Q: A phenylalanine on one helix of a bacterial PIN domain-containing protein lies among hydrophobic and acidic neighbours. That protein is our target, and its partner is a 69-residue minibinder.

Target: MIVAFDTNILVYFFDEQAKAPIDSTTGAPVSNCKDRLDFLIATLQRDKAKIVIPTPALGELLVKGREAAPEWLTILHKSRYFRIAGFDERAAIEFAATQAQRVASGQKNEGATRAKAKFDDQIVAIAAVAGATVIYSDDPHIKKMAGGRFEVIGIADLPLPPSEAQSRFEFDRQDEPTTPNDDTSDS

Starting binder: QNIFELFLANSGNPEKFKKLFKKFKKEAKKSGKKNSKKAKKLFRKMEDAFADGDVLFFIIFLRIFFRRQ

Structure prediction before any mutation:
Amino acid sequence: MIVAFDTNILVYFFDEQAKAPIDSTTGAPVSNCKDRLDFLIATLQRDKAKIVIPTPALGELLVKGREAAPEWLTILHKSRYFRIAGFDERAAIEFAATQAQRVASGQKNEGATRAKAKFDDQIVAIAAVAGATVIYSDDPHIKKMAGGRFEVIGIADLPLPPSEAQSRFEFDRQDEPTTPNDDTSDS
Amino acid sequence: QNIFELFLANSGNPEKFKKLFKKFKKEAKKSGKKNSKKAKKLFRKMEDAFADGDVLFFIIFLRIFFRRQ
């Protein structure tokens, strides 16, 4: 399985100070964003999924990283479950098709909104060419634009742990057999 | 000081990262925080990620470990 990550999902791993987005349905901050992402990535790793990071999303992440950006990039490169994917000729063809559909549908965006739309279309084009079936993003524009072609999942859409799944023991059960030894004393 | 920031800040220095992990394992053993079967499993996952040089997954399993606290 191949999935794609947007910047606004990735920041929860790297930025300890990242604020929760506001859930548009409830008006309150989304709970447990870092926990939801950690369990998602651990699940994807267990299921041997490939996680694609489109270069426009990577660029935005590295801007946020400032002096830490080289370390963040190294961390991503050293994980065999992550793949950085560039905007190549196949992605450019896909992007052009998406732009043509926008013109045909009569979509009219101004200034920064048009630039944002083109930026997001590059992310979606790279994800499509990479063979991703899911895009993880909190961007409502990506959700609208790609939702007919992809499953688009935001941080609020990730499963809230049931009370059992808030425990690390819940996570370990899904990961199948360990040597079962519940020992509270020092060996 | 945040332990996750400490590991991240040293992600480009394998020798310092290794010393930090060795110190962390020693402190966890001393305090009894390694003793449950779930904690032992998480430590094995952290060791596997460390051996692979996979700092991203090391940090994820470290955070899962601390959520138990």

How do they meet?

A: Mainly through the binder's fourth helix, which lies across that residue, target Phe13. All structures and binding changes here are computed, with no measurement to confirm them. Each mutant is compared with the parent sequence, the best binder so far.

Q: Binder Phe57 rests against target Ile41, Gln45 and Tyr81. What does Phe57Ile do?

A: It is predicted to stabilize the complex greatly and joins the parent sequence. Ile57 keeps target Gln45 and Tyr81 but leaves Ile41. The binder resettles, bringing its Ile60 and Phe61 onto target Ala42 and hydrogen bonding its Asp54 to the target's Arg80 backbone. The smaller side chain probably lets the helix sit closer.

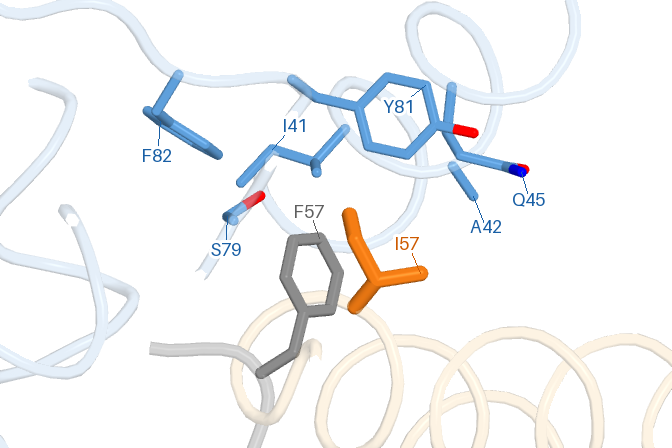
Phe57Ile near target Ile41, Gln45 and Tyr81, with the old side chain gray, the new one orange and target residues blue. Throughout, dashed lines are the polar contacts of just the one model drawn; the text counts only contacts that most of the models share.

Q: Binder Leu56 nestles among target Phe13, Ile41, Ile75 and Phe82. And Leu56Ile?

A: It comes out behind in the prediction. Ile56 misses target Ile41, and the new contacts with Ala42 disappear. Leucine's shape seems to fill this hydrophobic pocket better.

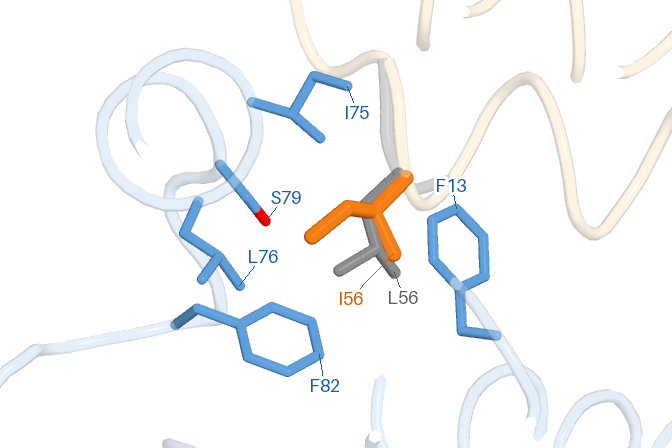
Leu56Ile beside target Phe13, Ile75 and Phe82.

Q: Ser11, in a binder loop, grazes target Ile75 and Lys78. What about Ser11Tyr?

A: It is predicted to diminish binding. Tyr11 reaches target Glu71 and Thr74 and forms a backbone hydrogen bond with Lys78, but binder Ile60 leaves target Ala42. A gain at the edge may displace the centre.

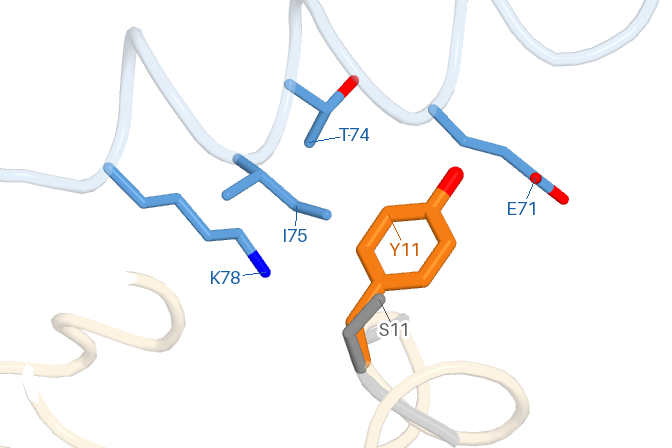
Ser11Tyr with target Glu71, Thr74, Ile75 and Lys78.

Q: Binder Asp54 hydrogen bonds to target Ser79 and the Arg80 backbone. How does Asp54Thr fare?

A: It falls far behind in the prediction, with no reliable placement on the target. Those bonds probably need aspartate's precisely positioned carboxylate.

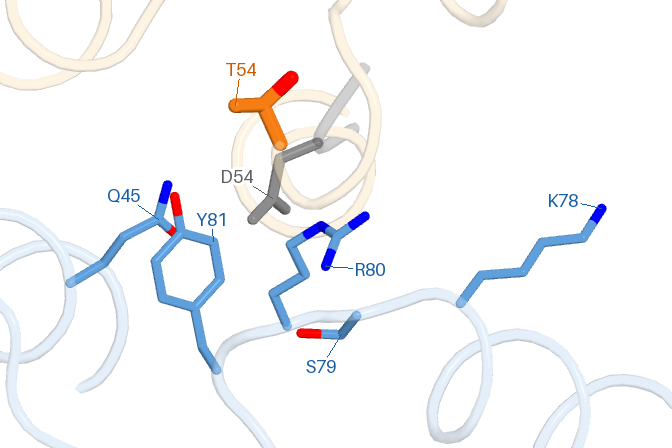
Asp54Thr near target Ser79 and Arg80.

Q: Binder Arg63 lies against target Phe13 and forms a salt bridge with Asp38, though the like-charged Lys34 is close. What happens with Arg63Glu?

A: The reversal is predicted to destabilize the complex severely. Glu63 pairs with target Lys34, but loses Phe13 and faces Asp38's negative charge. Arginine's original partners appear to matter more.

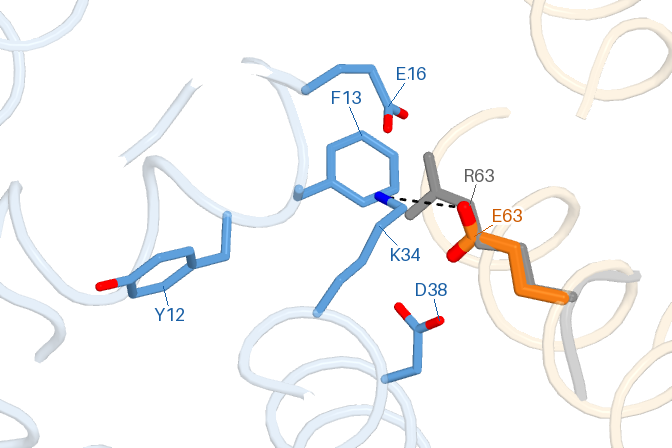
Arg63Glu among target Phe13, Lys34 and Asp38.

Q: Binder Arg67 forms salt bridges with target Asp35 and Asp38. And Arg67Ser?

A: Predicted binding is essentially unchanged. Ser67 only brushes target Asp35 and Gln166, while binder Arg63 gains a hydrogen bond to the target's Tyr12 backbone. The lost bridges may be worth little, or be offset.

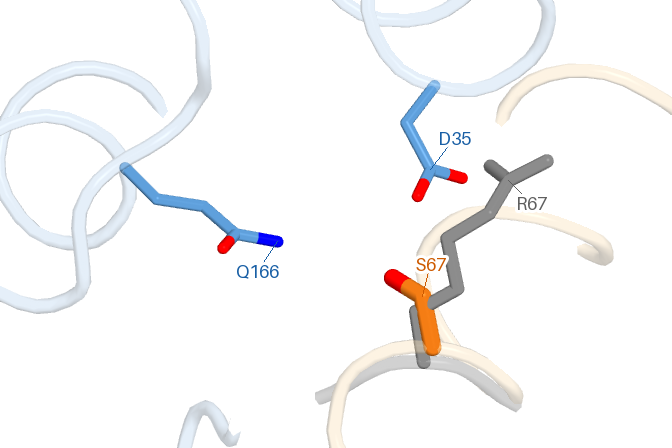
Arg67Ser near target Asp35 and Gln166.

Q: Binder Gly53 makes only glancing contact with target Lys78. What of Gly53Ala?

A: It is predicted to diminish binding sharply, and no dependable pose emerges. Contacts don't explain this; perhaps the loop needs a backbone conformation that glycine allows.

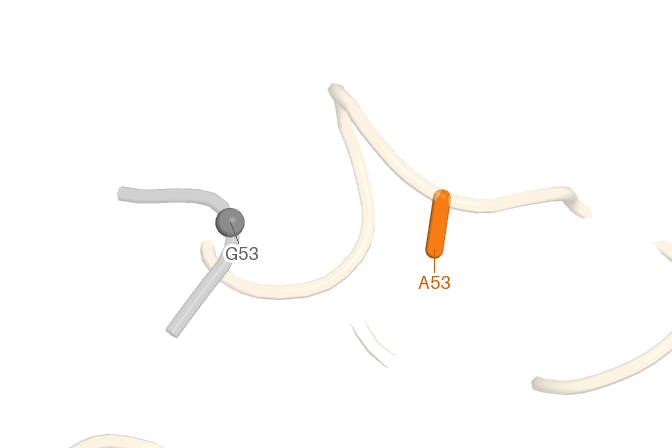
Gly53Ala, with no target residue close enough to draw.

Q: Binder Ile60 touches target Phe13, Asp38, Ile41 and Ala42. What does Ile60Val do?

A: It comes out ahead in the prediction and is carried forward. Val60 keeps all those partners as the binder readjusts, suggesting that a smaller side chain fits this tight spot more comfortably.

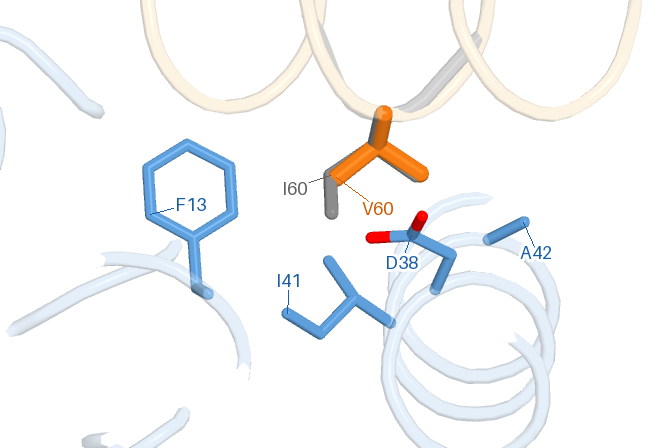
Ile60Val against target Phe13, Asp38, Ile41 and Ala42.

Q: Binder Asp52 forms a salt bridge with target Arg80. And Asp52Glu?

A: The prediction is about level, so Asp52 stays. Glu52 keeps the bridge, presumably because the flexible arginine accommodates either length.

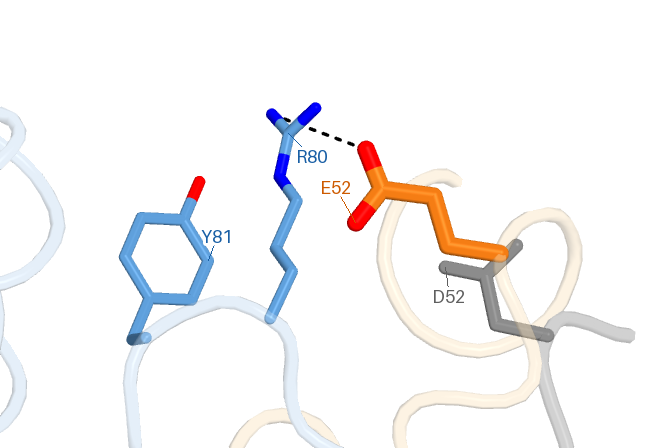
Asp52Glu beside target Arg80 and Tyr81.

Q: Binder Phe61 covers target Ala42 and Gln45. How about Phe61Leu?

A: It is predicted to destabilize the complex greatly. Leu61 finds no lasting contact, binder Val60 loses target Ala42, and binder Asp54 loses the target's Arg80 backbone. The ring's reach probably steadies the whole helix.

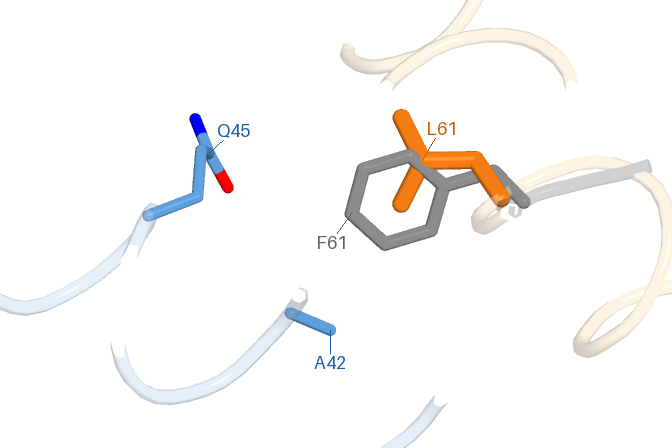
Phe61Leu near target Ala42 and Gln45.

Q: Binder Ile59 and Arg63 both touch target Phe13, and Arg63 now bonds to its backbone as well as to Asp38. What about Ile59Gly+Arg63Tyr?

A: The pair comes out far behind in the prediction, without a trustworthy pose. Glycine removes a hydrophobic side chain and can loosen a helix, while tyrosine cannot form the salt bridge. Their effects cannot be separated.

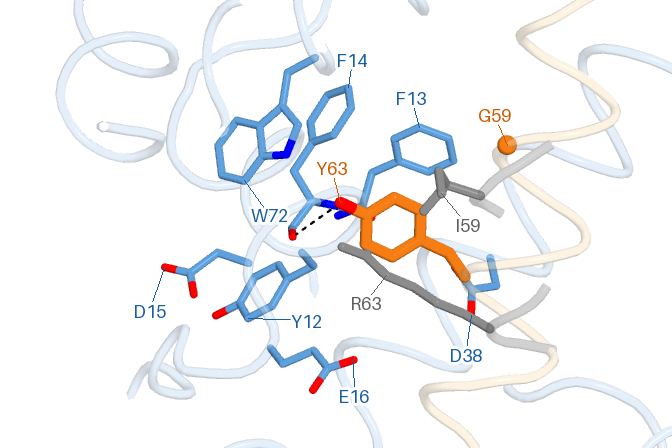
Ile59Gly+Arg63Tyr around target Phe13 and Asp38.

Q: Binder Asp54 holds target Ser79 and Arg80, while binder Arg67 now touches target Asp35 and Pro161. And Asp54Glu+Arg67Thr?

A: Predicted binding is greatly diminished, and the binder's placement is uncertain. Since position 67 tolerated serine, suspicion falls on the longer acid at 54, though this mutant doesn't isolate it.

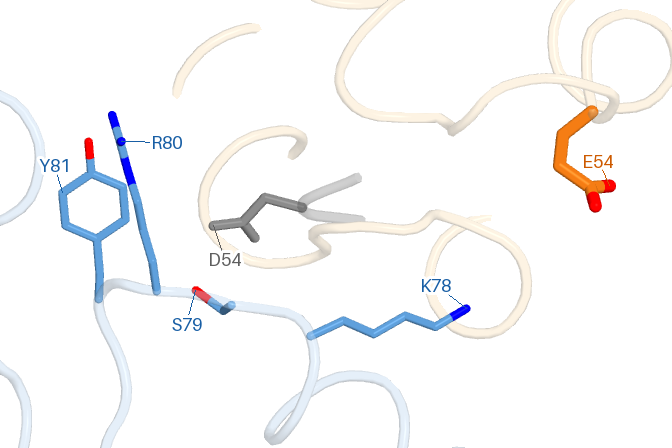
Asp54Glu, from the double mutant, near target Ser79 and Arg80.

Q: Binder Lys38 and Phe43 have no consistent target contact. What does Lys38Leu+Phe43Met do?

A: It leaves predicted binding about the same and is not kept. Neither replacement engages the target steadily, which probably explains the indifference.

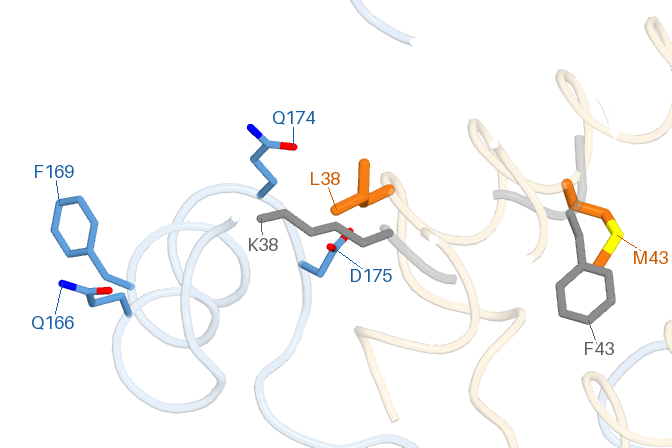
Lys38Leu+Phe43Met with target Gln166, Phe169, Gln174 and Asp175.

Q: Binder Leu56 still sits among target Phe13, Ile41, Ile75 and Phe82. And Leu56Pro?

A: It is predicted to destabilize the complex. Pro56 touches target Ile75, Ser79 and Phe82 but loses Phe13 and Ile41. Like isoleucine, it seems to fill the pocket incompletely, despite new contacts between binder Val55 and target Lys78.

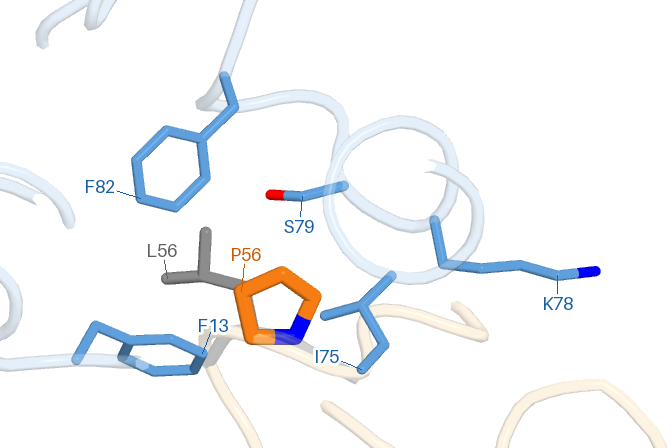
Leu56Pro with target Phe13, Ile75, Ser79 and Phe82.

Q: Binder Arg67 leans on target Asp35 and Pro161. What about Arg67Leu?

A: The prediction hardly moves, so Arg67 remains. Leu67 keeps both partners and adds target Phe39. As with serine, positive charge here looks dispensable.

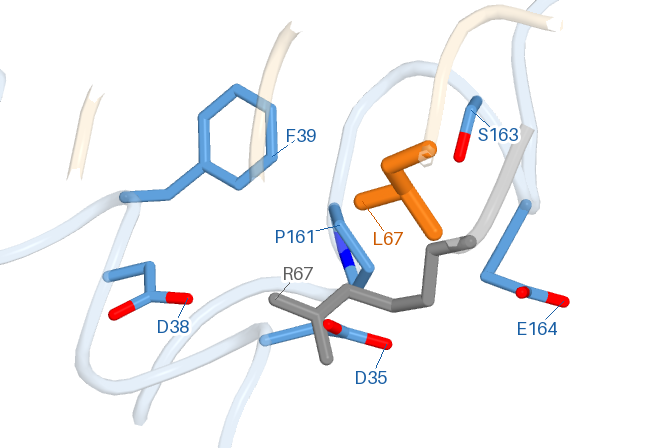
Arg67Leu near target Asp35, Phe39 and Pro161.

Q: Binder Val60 meets target Phe13, Asp38, Ile41 and Ala42. How does Val60His fare?

A: It comes out far behind in the prediction. His60 loses target Ala42, while binder Leu56 leaves target Ile41 and binder Ile59 leaves target Phe13. A bulky polar ring probably pries open a spot where even isoleucine seems oversized.

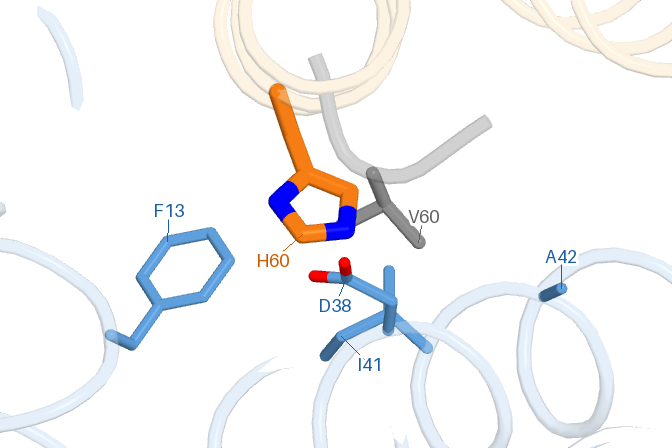
Val60His against target Phe13, Asp38, Ile41 and Ala42.

Q: Binder Arg63 engages target Phe13 and Asp38. And Arg63Val?

A: It is predicted to diminish binding drastically, leaving no credible pose. Every replacement tried here lacks arginine's long, positively charged side chain, which seems necessary to serve both partners.

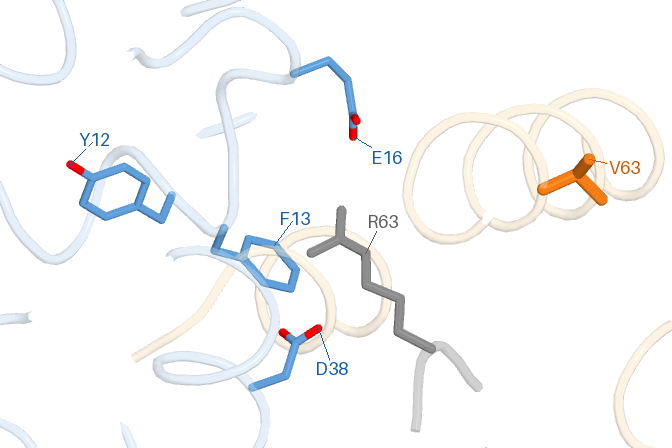
Arg63Val near target Phe13 and Asp38.

Q: Binder Leu8 skims target Ile75, and binder Lys33 has no regular contact. What does Leu8Met+Lys33Met do?

A: The pair is predicted to boost binding and enters the parent sequence. Met8 lies against target Phe14 and Ile75, while Met33 finds no steady partner. Extra hydrophobic contact is a plausible reason, but neither mutation is tested alone.

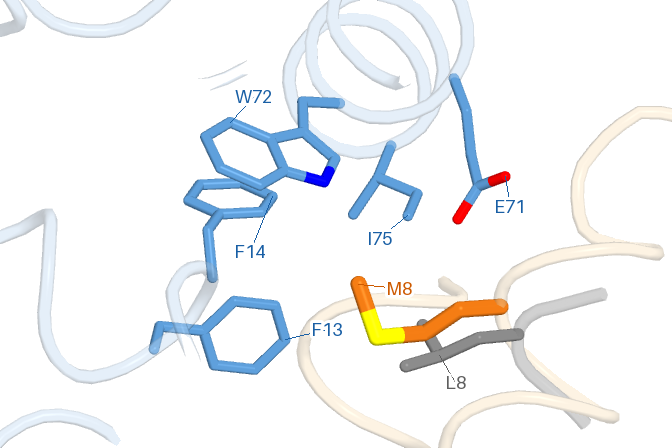
Leu8Met with target Phe14 and Ile75.

Q: Which design is best overall?

A: The one carrying Leu8Met+Lys33Met+Phe57Ile+Ile60Val, which comes out far ahead of the start in the prediction, with a confidently modelled interface.

Final binder: QNIFELFMANSGNPEKFKKLFKKFKKEAKKSGMKNSKKAKKLFRKMEDAFADGDVLIFIVFLRIFFRRQ

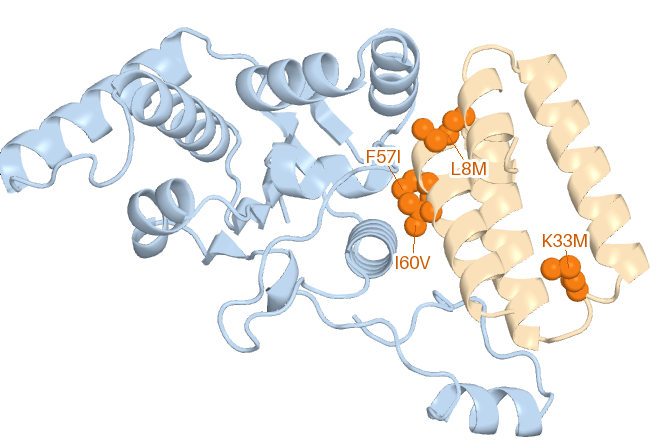
The final complex, with the target pale blue, the binder pale orange and side chains that differ from the start as orange spheres.

Q: What does this target want from a binder?

A: The predictions favor a closely fitted hydrophobic helix over target Phe13, Ile41, Ala42 and Ile75. On the binder, that means leucine at 56, the compact isoleucine at 57, a small valine at 60 and phenylalanine's reach at 61. Methionine at 8 may extend the patch to target Phe14.

They also favor polar anchors on either side: binder Asp54, preceded by Gly53, for target Ser79 and the Arg80 backbone, and binder Arg63 for target Asp38 and the Phe13 backbone. Binder position 52 accepts either acid, and 67 tolerates serine or leucine. The changes to avoid are bulk at 11, 57 or 60, reshaping 56, shrinking 61, and replacing Gly53 or either anchor.